# Side-chain choices in a minibinder against a fatty-acid binding protein domain

The target, from a cytosolic fatty-acid binding protein domain-containing protein: MTDVFTGKYKLIKSTGFDEFLSELGVRPIKRQLAKSASPEIEIERSGDAWHVKSKAGLGSSEFIFKLGEEFEETRQDEAKVRSVVVQDGNKWTQTQTPVHGSKVVTIVREFKEAQMTTSVTVGSVTAVRVFDRVV

The starting minibinder, 79 residues long: SELAIHQRQLEILRKKAVAILAKLYAAYKAVVAANPGGGEGAAKKRKKAKALMDYETEQLDPIYMKQKRKVDAARRREQ

Structure prediction before any mutation:
């Protein structure tokens, strides 16, 4: 039985991402470079761990997590955050809580046959990014 | 064309900006790695390194955005 999350995804639409990054305090030059990127995301499962690989204009990264278990990562504003990913059906909800500071980010990813839709929220600002599933 | 000239100049600036930003981030991470922990002295060093990275990044903002505006203006003139 094939899960709905595994696959490769390519960004095709981004709305509000500049405003989201601005709310996080990301400087204009970095926002412009991020907006011009065309990230490709690969999601794979190994046992009960998920591997998320991202390739973009500033390089590639990978993070690994188990659903419901906290992990640390570095966010776009260079903040160290504690993250947890919770699954509800075809959705992943990731909450990024900064080790220092007050800006909590919520990331909702909804996985469908042809697309993954990512909604990112900080404060009252929400960005929506749509990825086509390419495999 | 005017657009092509400005686009080439913006690409040169983009490549330089990416290289500068990568160096700034690497320098910042090196300070963070050398100064772990919750002590006030270590925290101050990390904060100072972050502020320096932010300051140097800010110096790139007007330079890049000025060229970006030239590209946008030239694109509108050719439409």
């Amino acid at each position: 039985m094939t899960d709905v999350f595994t696959g490769k995804y390519k960004l095709i639409k981004s709305t509000g991402f500049d405003e989201f990054l601005s709310e996080l305090g990301v400087r204009p030059i970095k926002r412009q470079l991020a907006k011009s990127a065309s990230p490709e995301i690969e999601i794979e499962r190994s046992g009960d761990a998920w591997h998320v690989k991202s390739k973009a204009g500033l390089g590639s990264s990978e993070f690994i997590f188990k659903l419901g278990e906290e992990f640390e990562e570095t966010r776009q504003d260079e903040a160290k955050v504690r993250s947890v990913v919770v699954q509800d059906g075809n959705k992943w909800t990731q909450t990024q809580t900064p080790v220092h500071g007050s800006k909590v980010v919520t990331i909702v990813r909804e996985f469908k046959e042809a697309q993954m839709t990512t909604s990112v929220t900080v404060g009252s600002v929400t960005a929506v990014r749509v990825f086509d599933r390419v495999v | 064309s005017e657009l092509a000239i400005h686009q080439r100049q913006l690409e040169i600036l983009r490549k330089k900006a990416v290289a500068i930003l990568a160096k700034l981030y690497a320098a910042y991470k090196a300070v963070v790695a050398a100064n772990p922990g919750g002590g006030e002295g270590a925290a101050k060093k990390r904060k100072k390194a972050k502020a320096l990275m932010d300051y140097e990044t800010e110096q790139l903002d007007p330079i890049y955005m000025k060229q970006k505006r030239k590209v946008d203006a030239a694109r509108r003139r050719e439409q």

The target site includes the helical residues P28, I29, K30, Q32, L33 and S36, the loop residues R27 and L58, and the strand residues G59 and E78. All structures and outcomes here are computed rather than measured, with each effect resting on how a structure prediction model rates the interface.

Each trial mutates the best binder so far, called the reference, and is compared with it. Target residues are marked as such; all others belong to the binder.

## Trial 1: L60V

Problem: What follows from shortening leucine 60, on helix 2, to valine?

Solution: L60V ranks lower, so the starting design remains the reference. Neither design can be placed reliably on the target, which leaves no contacts to explain the difference.

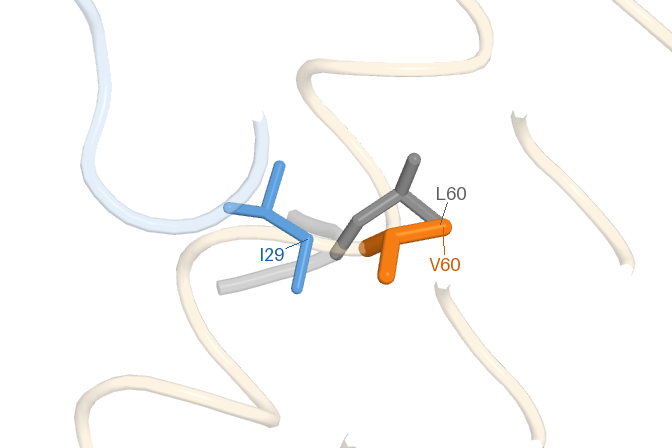
L60V near target I29, with the old side chain in gray, the new one in orange and target residues in blue. Throughout, dashed lines are the polar contacts of just the one model drawn; the text goes by what most predictions agree on, which may be fewer bonds.

## Trial 2: Y64W

Problem: How does tryptophan compare with tyrosine at position 64 of helix 2?

Solution: Y64W is predicted to be beneficial and becomes the reference. The binder now adopts a well-defined pose, with W64 resting against target I29 and Q32. The larger ring probably offers enough nonpolar surface to settle the binder against this target helix.

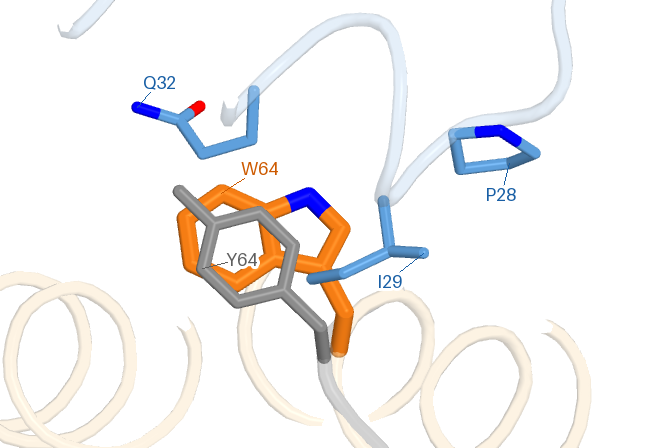
Y64W beside target P28, I29 and Q32, with the old binder superimposed on the new pose.

## Trial 3: R14T/A17W

Problem: Helix 1 trades an arginine for threonine and an alanine for tryptophan. What is the net effect?

Solution: R14T/A17W is computed to be unfavorable and is dropped. R14 lay against target Q32, which T14 only grazes, while W17 meets target I29 as alanine did. L21 gains contact with target I29, and W64 with target P28, so added contacts do not guarantee a better design. This trial cannot separate the two mutations.

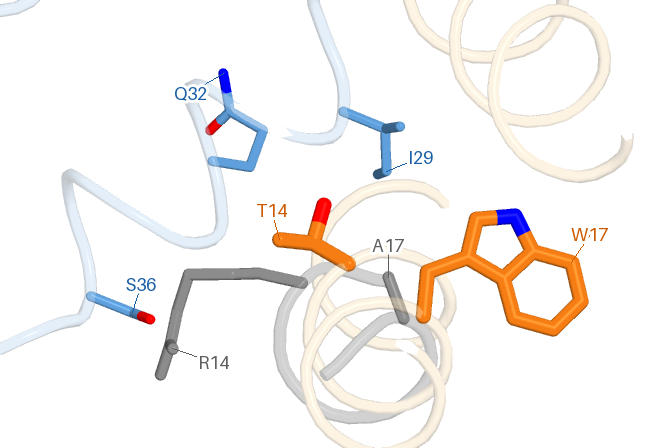
R14T/A17W with target I29, Q32 and S36.

## Trial 4: K50T

Problem: What happens when threonine replaces lysine 50 on helix 2?

Solution: K50T is predicted to be strongly deleterious, and lysine stays. K50 forms a salt bridge with target E78 in the reference, whereas the variant has no dependable pose. Threonine is short and uncharged, so the loss of that charge pair is a likely cause.

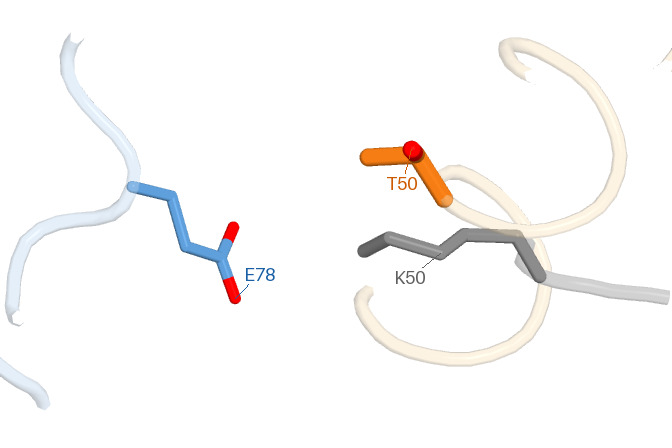
K50T and target E78.

## Trial 5: A22I

Problem: Alanine 22 on helix 1 grows into isoleucine. How does the design fare?

Solution: A22I ranks higher and is carried forward. Alanine scarcely reached target L58, but isoleucine sits against it, and neighboring L21 picks up target I29. The larger hydrophobic side chain seems to fill a gap beside the target loop.

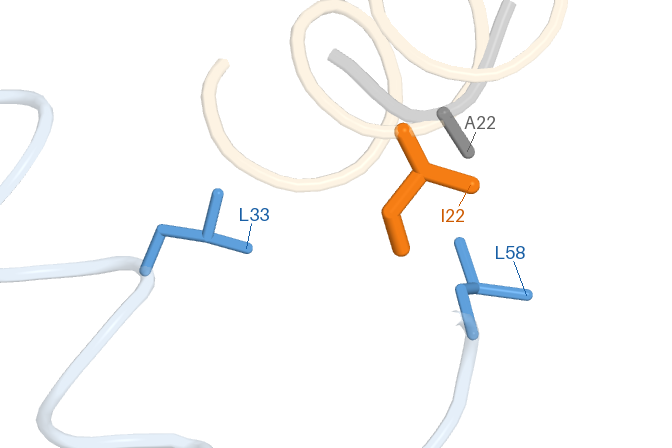
A22I with target L33 and L58.

## Trial 6: M53R/D61N

Problem: Helix 2 gains a positive charge at position 53 and loses a negative one at 61. What results?

Solution: M53R/D61N is computed to be favorable and gives the new reference. M53 had no consistent partner, while R53 forms a salt bridge with target E78, despite lying near the positive target K30. N61 keeps the packing and backbone hydrogen bond that D61 made with target I29, but gives up target P28 and the salt bridge to target R27.

Elsewhere, V18 gains target Q32 and S36, Y25 gains target L33, and I22 leaves target L58. The new charge pair and packing may outweigh the losses, though neither mutation can be credited alone.

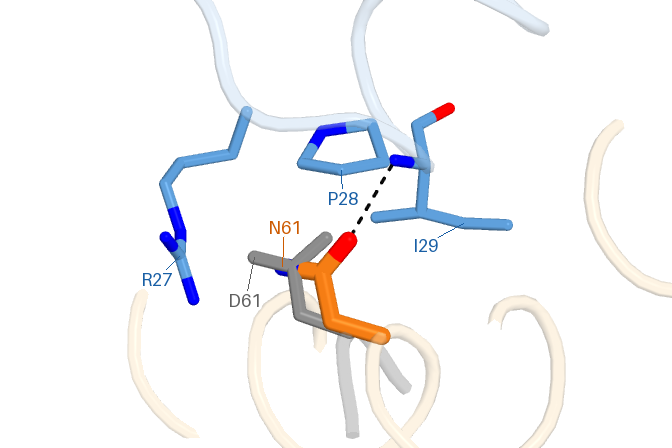
D61N with target R27, P28 and I29.

## Trial 7: V18W/E58D

Problem: What comes of pairing tryptophan at position 18 of helix 1 with a shorter acid at position 58 of helix 2?

Solution: V18W/E58D is predicted to be harmful, and neither mutation is kept. V18 nestled among target Q32, L33 and S36; W18 lies against target L58 instead, and Y25 loses target L33. D58 retains the salt bridge to target R27 without glutamate's additional packing. Tryptophan may be too large for valine's niche, but either change could be responsible.

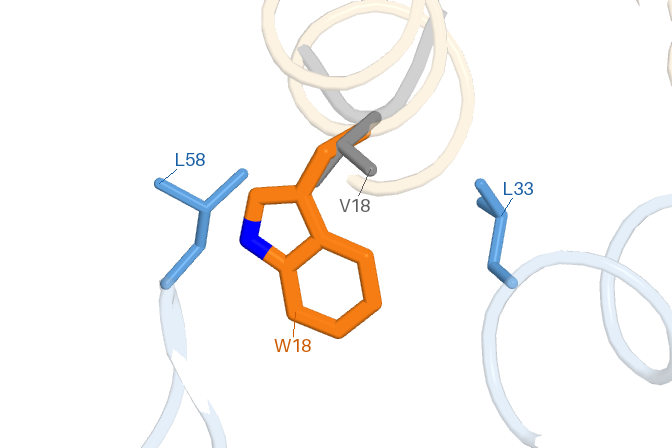
V18W with target L33 and L58, the old binder overlaid on the new pose.

## Trial 8: R14K/L60I

Problem: How does the design respond to two conservative swaps, lysine for arginine on helix 1 and isoleucine for leucine on helix 2?

Solution: R14K/L60I ranks far lower and is discarded. In the reference, R14 brushes target Q32 and S36, and L60 leans on target I29. The variant cannot be positioned with confidence, and those modest contacts do not reveal why.

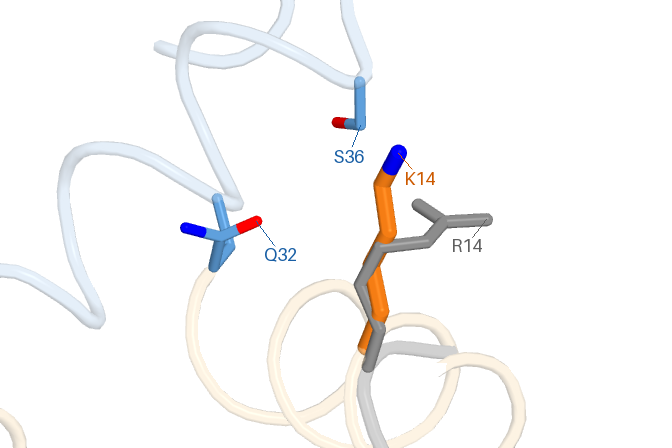
R14K near target Q32 and S36, with the variant superimposed on the earlier design's pose.

## Trial 9: A17L

Problem: What does leucine do in place of alanine 17 on helix 1?

Solution: A17L is predicted to be neutral, so the reference stands. Both side chains contact target I29, and W64 adds a contact with target P28. There appears to be room for leucine, but little reward for its extra bulk.

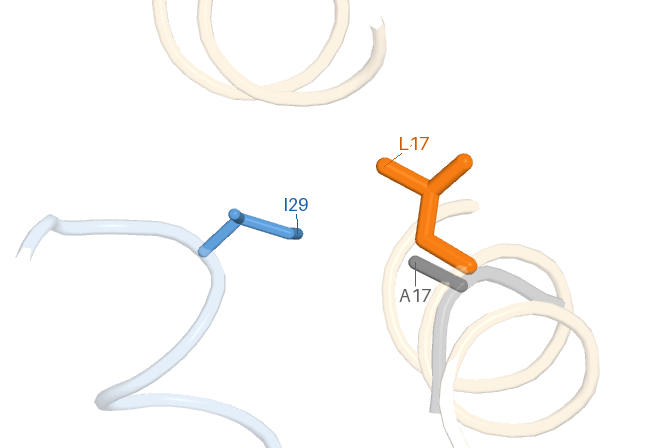
A17L beside target I29.

## Trial 10: N61I

Problem: Position 61 on helix 2 changes from a polar amide to isoleucine. What is the effect?

Solution: N61I is computed to be highly unfavorable and is not adopted. N61 both touches target I29 and hydrogen-bonds to its backbone, while the variant lacks a reliable pose. Aspartate and asparagine can each make that bond and an isoleucine side chain cannot, which plausibly explains the drop.

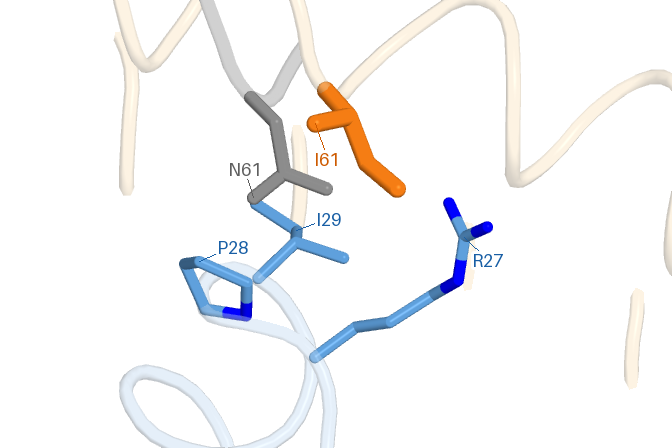
N61I with target R27, P28 and I29.

## Trial 11: T57E

Problem: T57 on helix 2 rests against target K30. How does glutamate fare there?

Solution: T57E ranks lower, and threonine is retained. E57 contacts target R27 and I29 instead, forming a salt bridge with the arginine, and the pose shifts. R14 gains target L33 and Y25 gains target K30 and E78, but A17 loses target I29 and V18 loses target Q32 and L33. The new charge pair apparently fails to repay the rearranged packing of helix 1.

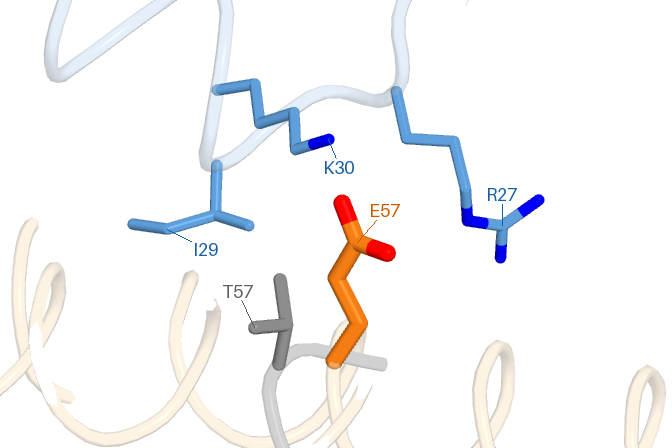
T57E with target R27, I29 and K30.

## Trial 12: E58L

Problem: What if glutamate 58 on the binder's helix 2 becomes leucine?

Solution: E58L is predicted to be deleterious, leaving the reference unchanged. The new leucine still lies against target R27 but cannot form glutamate's salt bridge. I22 regains target L58, while A17 loses target I29. The result suggests that charge matters here beyond simple contact.

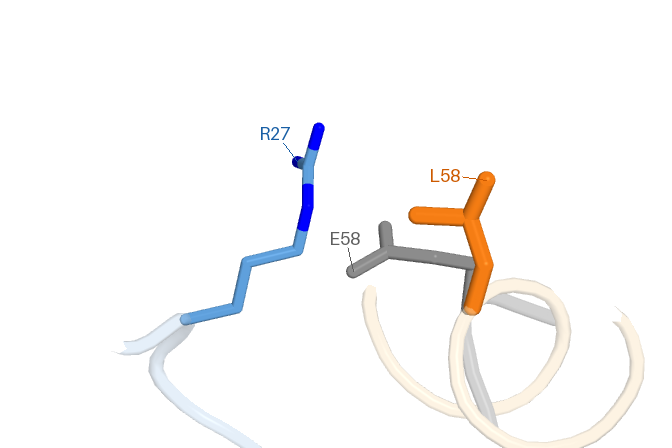
Binder mutation E58L beside target R27.

## Trial 13: R14T

Problem: How does threonine at position 14 of helix 1 perform as a single mutation?

Solution: R14T is predicted to be helpful and joins the reference. Arginine only skimmed target Q32 and S36, whereas threonine settles against that glutamine. W64 gains target P28 and A17 loses target I29. A compact side chain may fit better here. This casts suspicion on A17W in trial 3, although the reference has changed since then.

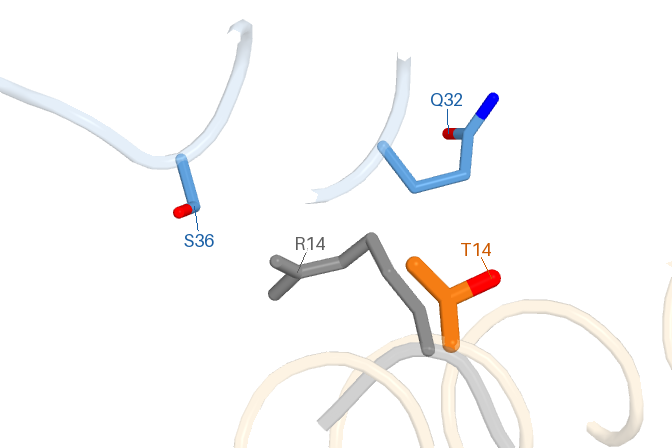
R14T with target Q32 and S36.

## Trial 14: R53K

Problem: Lysine replaces arginine 53 on helix 2, preserving the charge. Where does the variant rank?

Solution: R53K ranks far lower, so arginine stays. The salt bridge to target E78 disappears, and K53 lies against the like-charged target R27. A17, L21 and I22 find new contacts, but V18 loses target S36, and both L21 and Y25 lose target L33. Arginine's longer reach and broad charged tip may be what lets this position engage target E78.

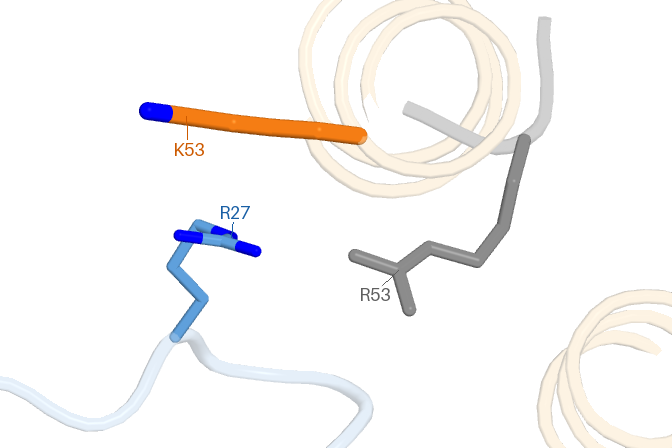
R53K near target R27, with the old binder aligned to the new pose.

## Trial 15: L60I

Problem: What does exchanging leucine 60 on helix 2 for isoleucine do by itself?

Solution: L60I is predicted to be harmless but brings no clear gain, and leucine is kept. Either isomer rests on target I29, which A17 also touches again. This points toward R14K, or the combination, as the trouble in trial 8, though the two backgrounds differ at position 14.

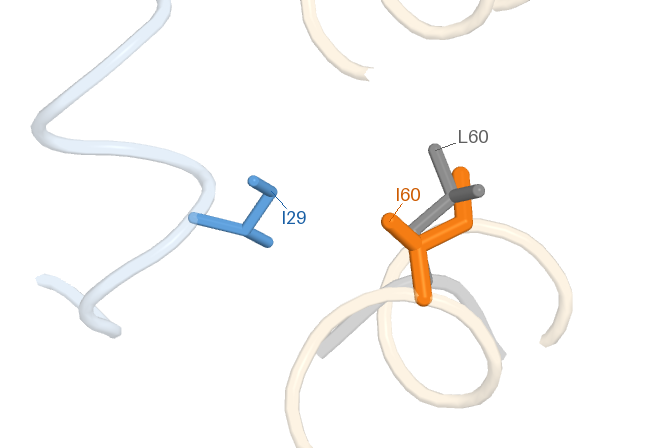
L60I beside target I29.

## Trial 16: N61I

Problem: With T14 now in the reference, how does isoleucine fare at position 61 of helix 2?

Solution: N61I is again predicted to be very harmful and is rejected. This time there is a pose to inspect. N61 contacted target P28 and I29 and bonded to the latter's backbone; I61 touches target R27 and I29 without that hydrogen bond. L60 also loses target I29, while A17 gains it. Nonpolar contact seems a poor substitute for the backbone bond.

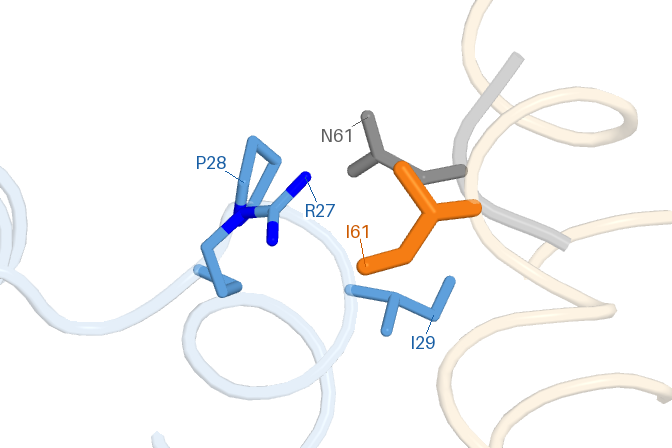
N61I shown against target R27, P28 and I29.

## The best design and what the target wants

The best design is the reference from trial 13, carrying R14T/A22I/M53R/D61N/Y64W. It ranks far higher than the start, and its interface is predicted with confidence.

Its sequence: SELAIHQRQLEILTKKAVAILIKLYAAYKAVVAANPGGGEGAAKKRKKAKALRDYETEQLNPIWMKQKRKVDAARRREQ

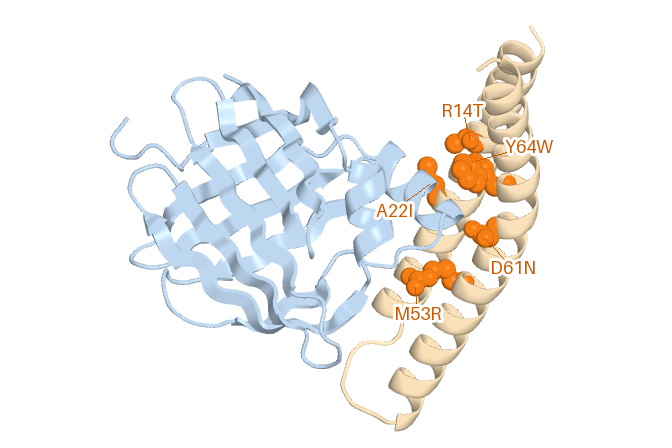
The final complex, with the target in pale blue, the binder in pale orange and side chains that differ from the start as orange spheres.

The predictions favor a largely nonpolar face against target P28, I29, Q32 and L33. Helix 2 supplies a large aromatic at W64, leucine or isoleucine at 60, and M65 against target P28. Helix 1 supplies compact side chains at T14 and V18, hydrophobic packing from L21 and Y25, and I22 reaching target L58.

Around that face, they favor specific polar partners: asparagine at 61 to bond with the backbone of target I29, arginine at 53 for target E78, and glutamate at binder position 58 for target R27. Lysine at 50 also looks worth keeping, although its salt bridge is absent from the final model.

The predictions most strongly disfavor isoleucine at 61, lysine at 53, threonine at 50 and the R14K/L60I pair. They also weigh against glutamate at 57, leucine at binder position 58 and, in the starting design, valine at 60. Tryptophan at 17 or 18 is suspect, but each is tested only alongside another mutation.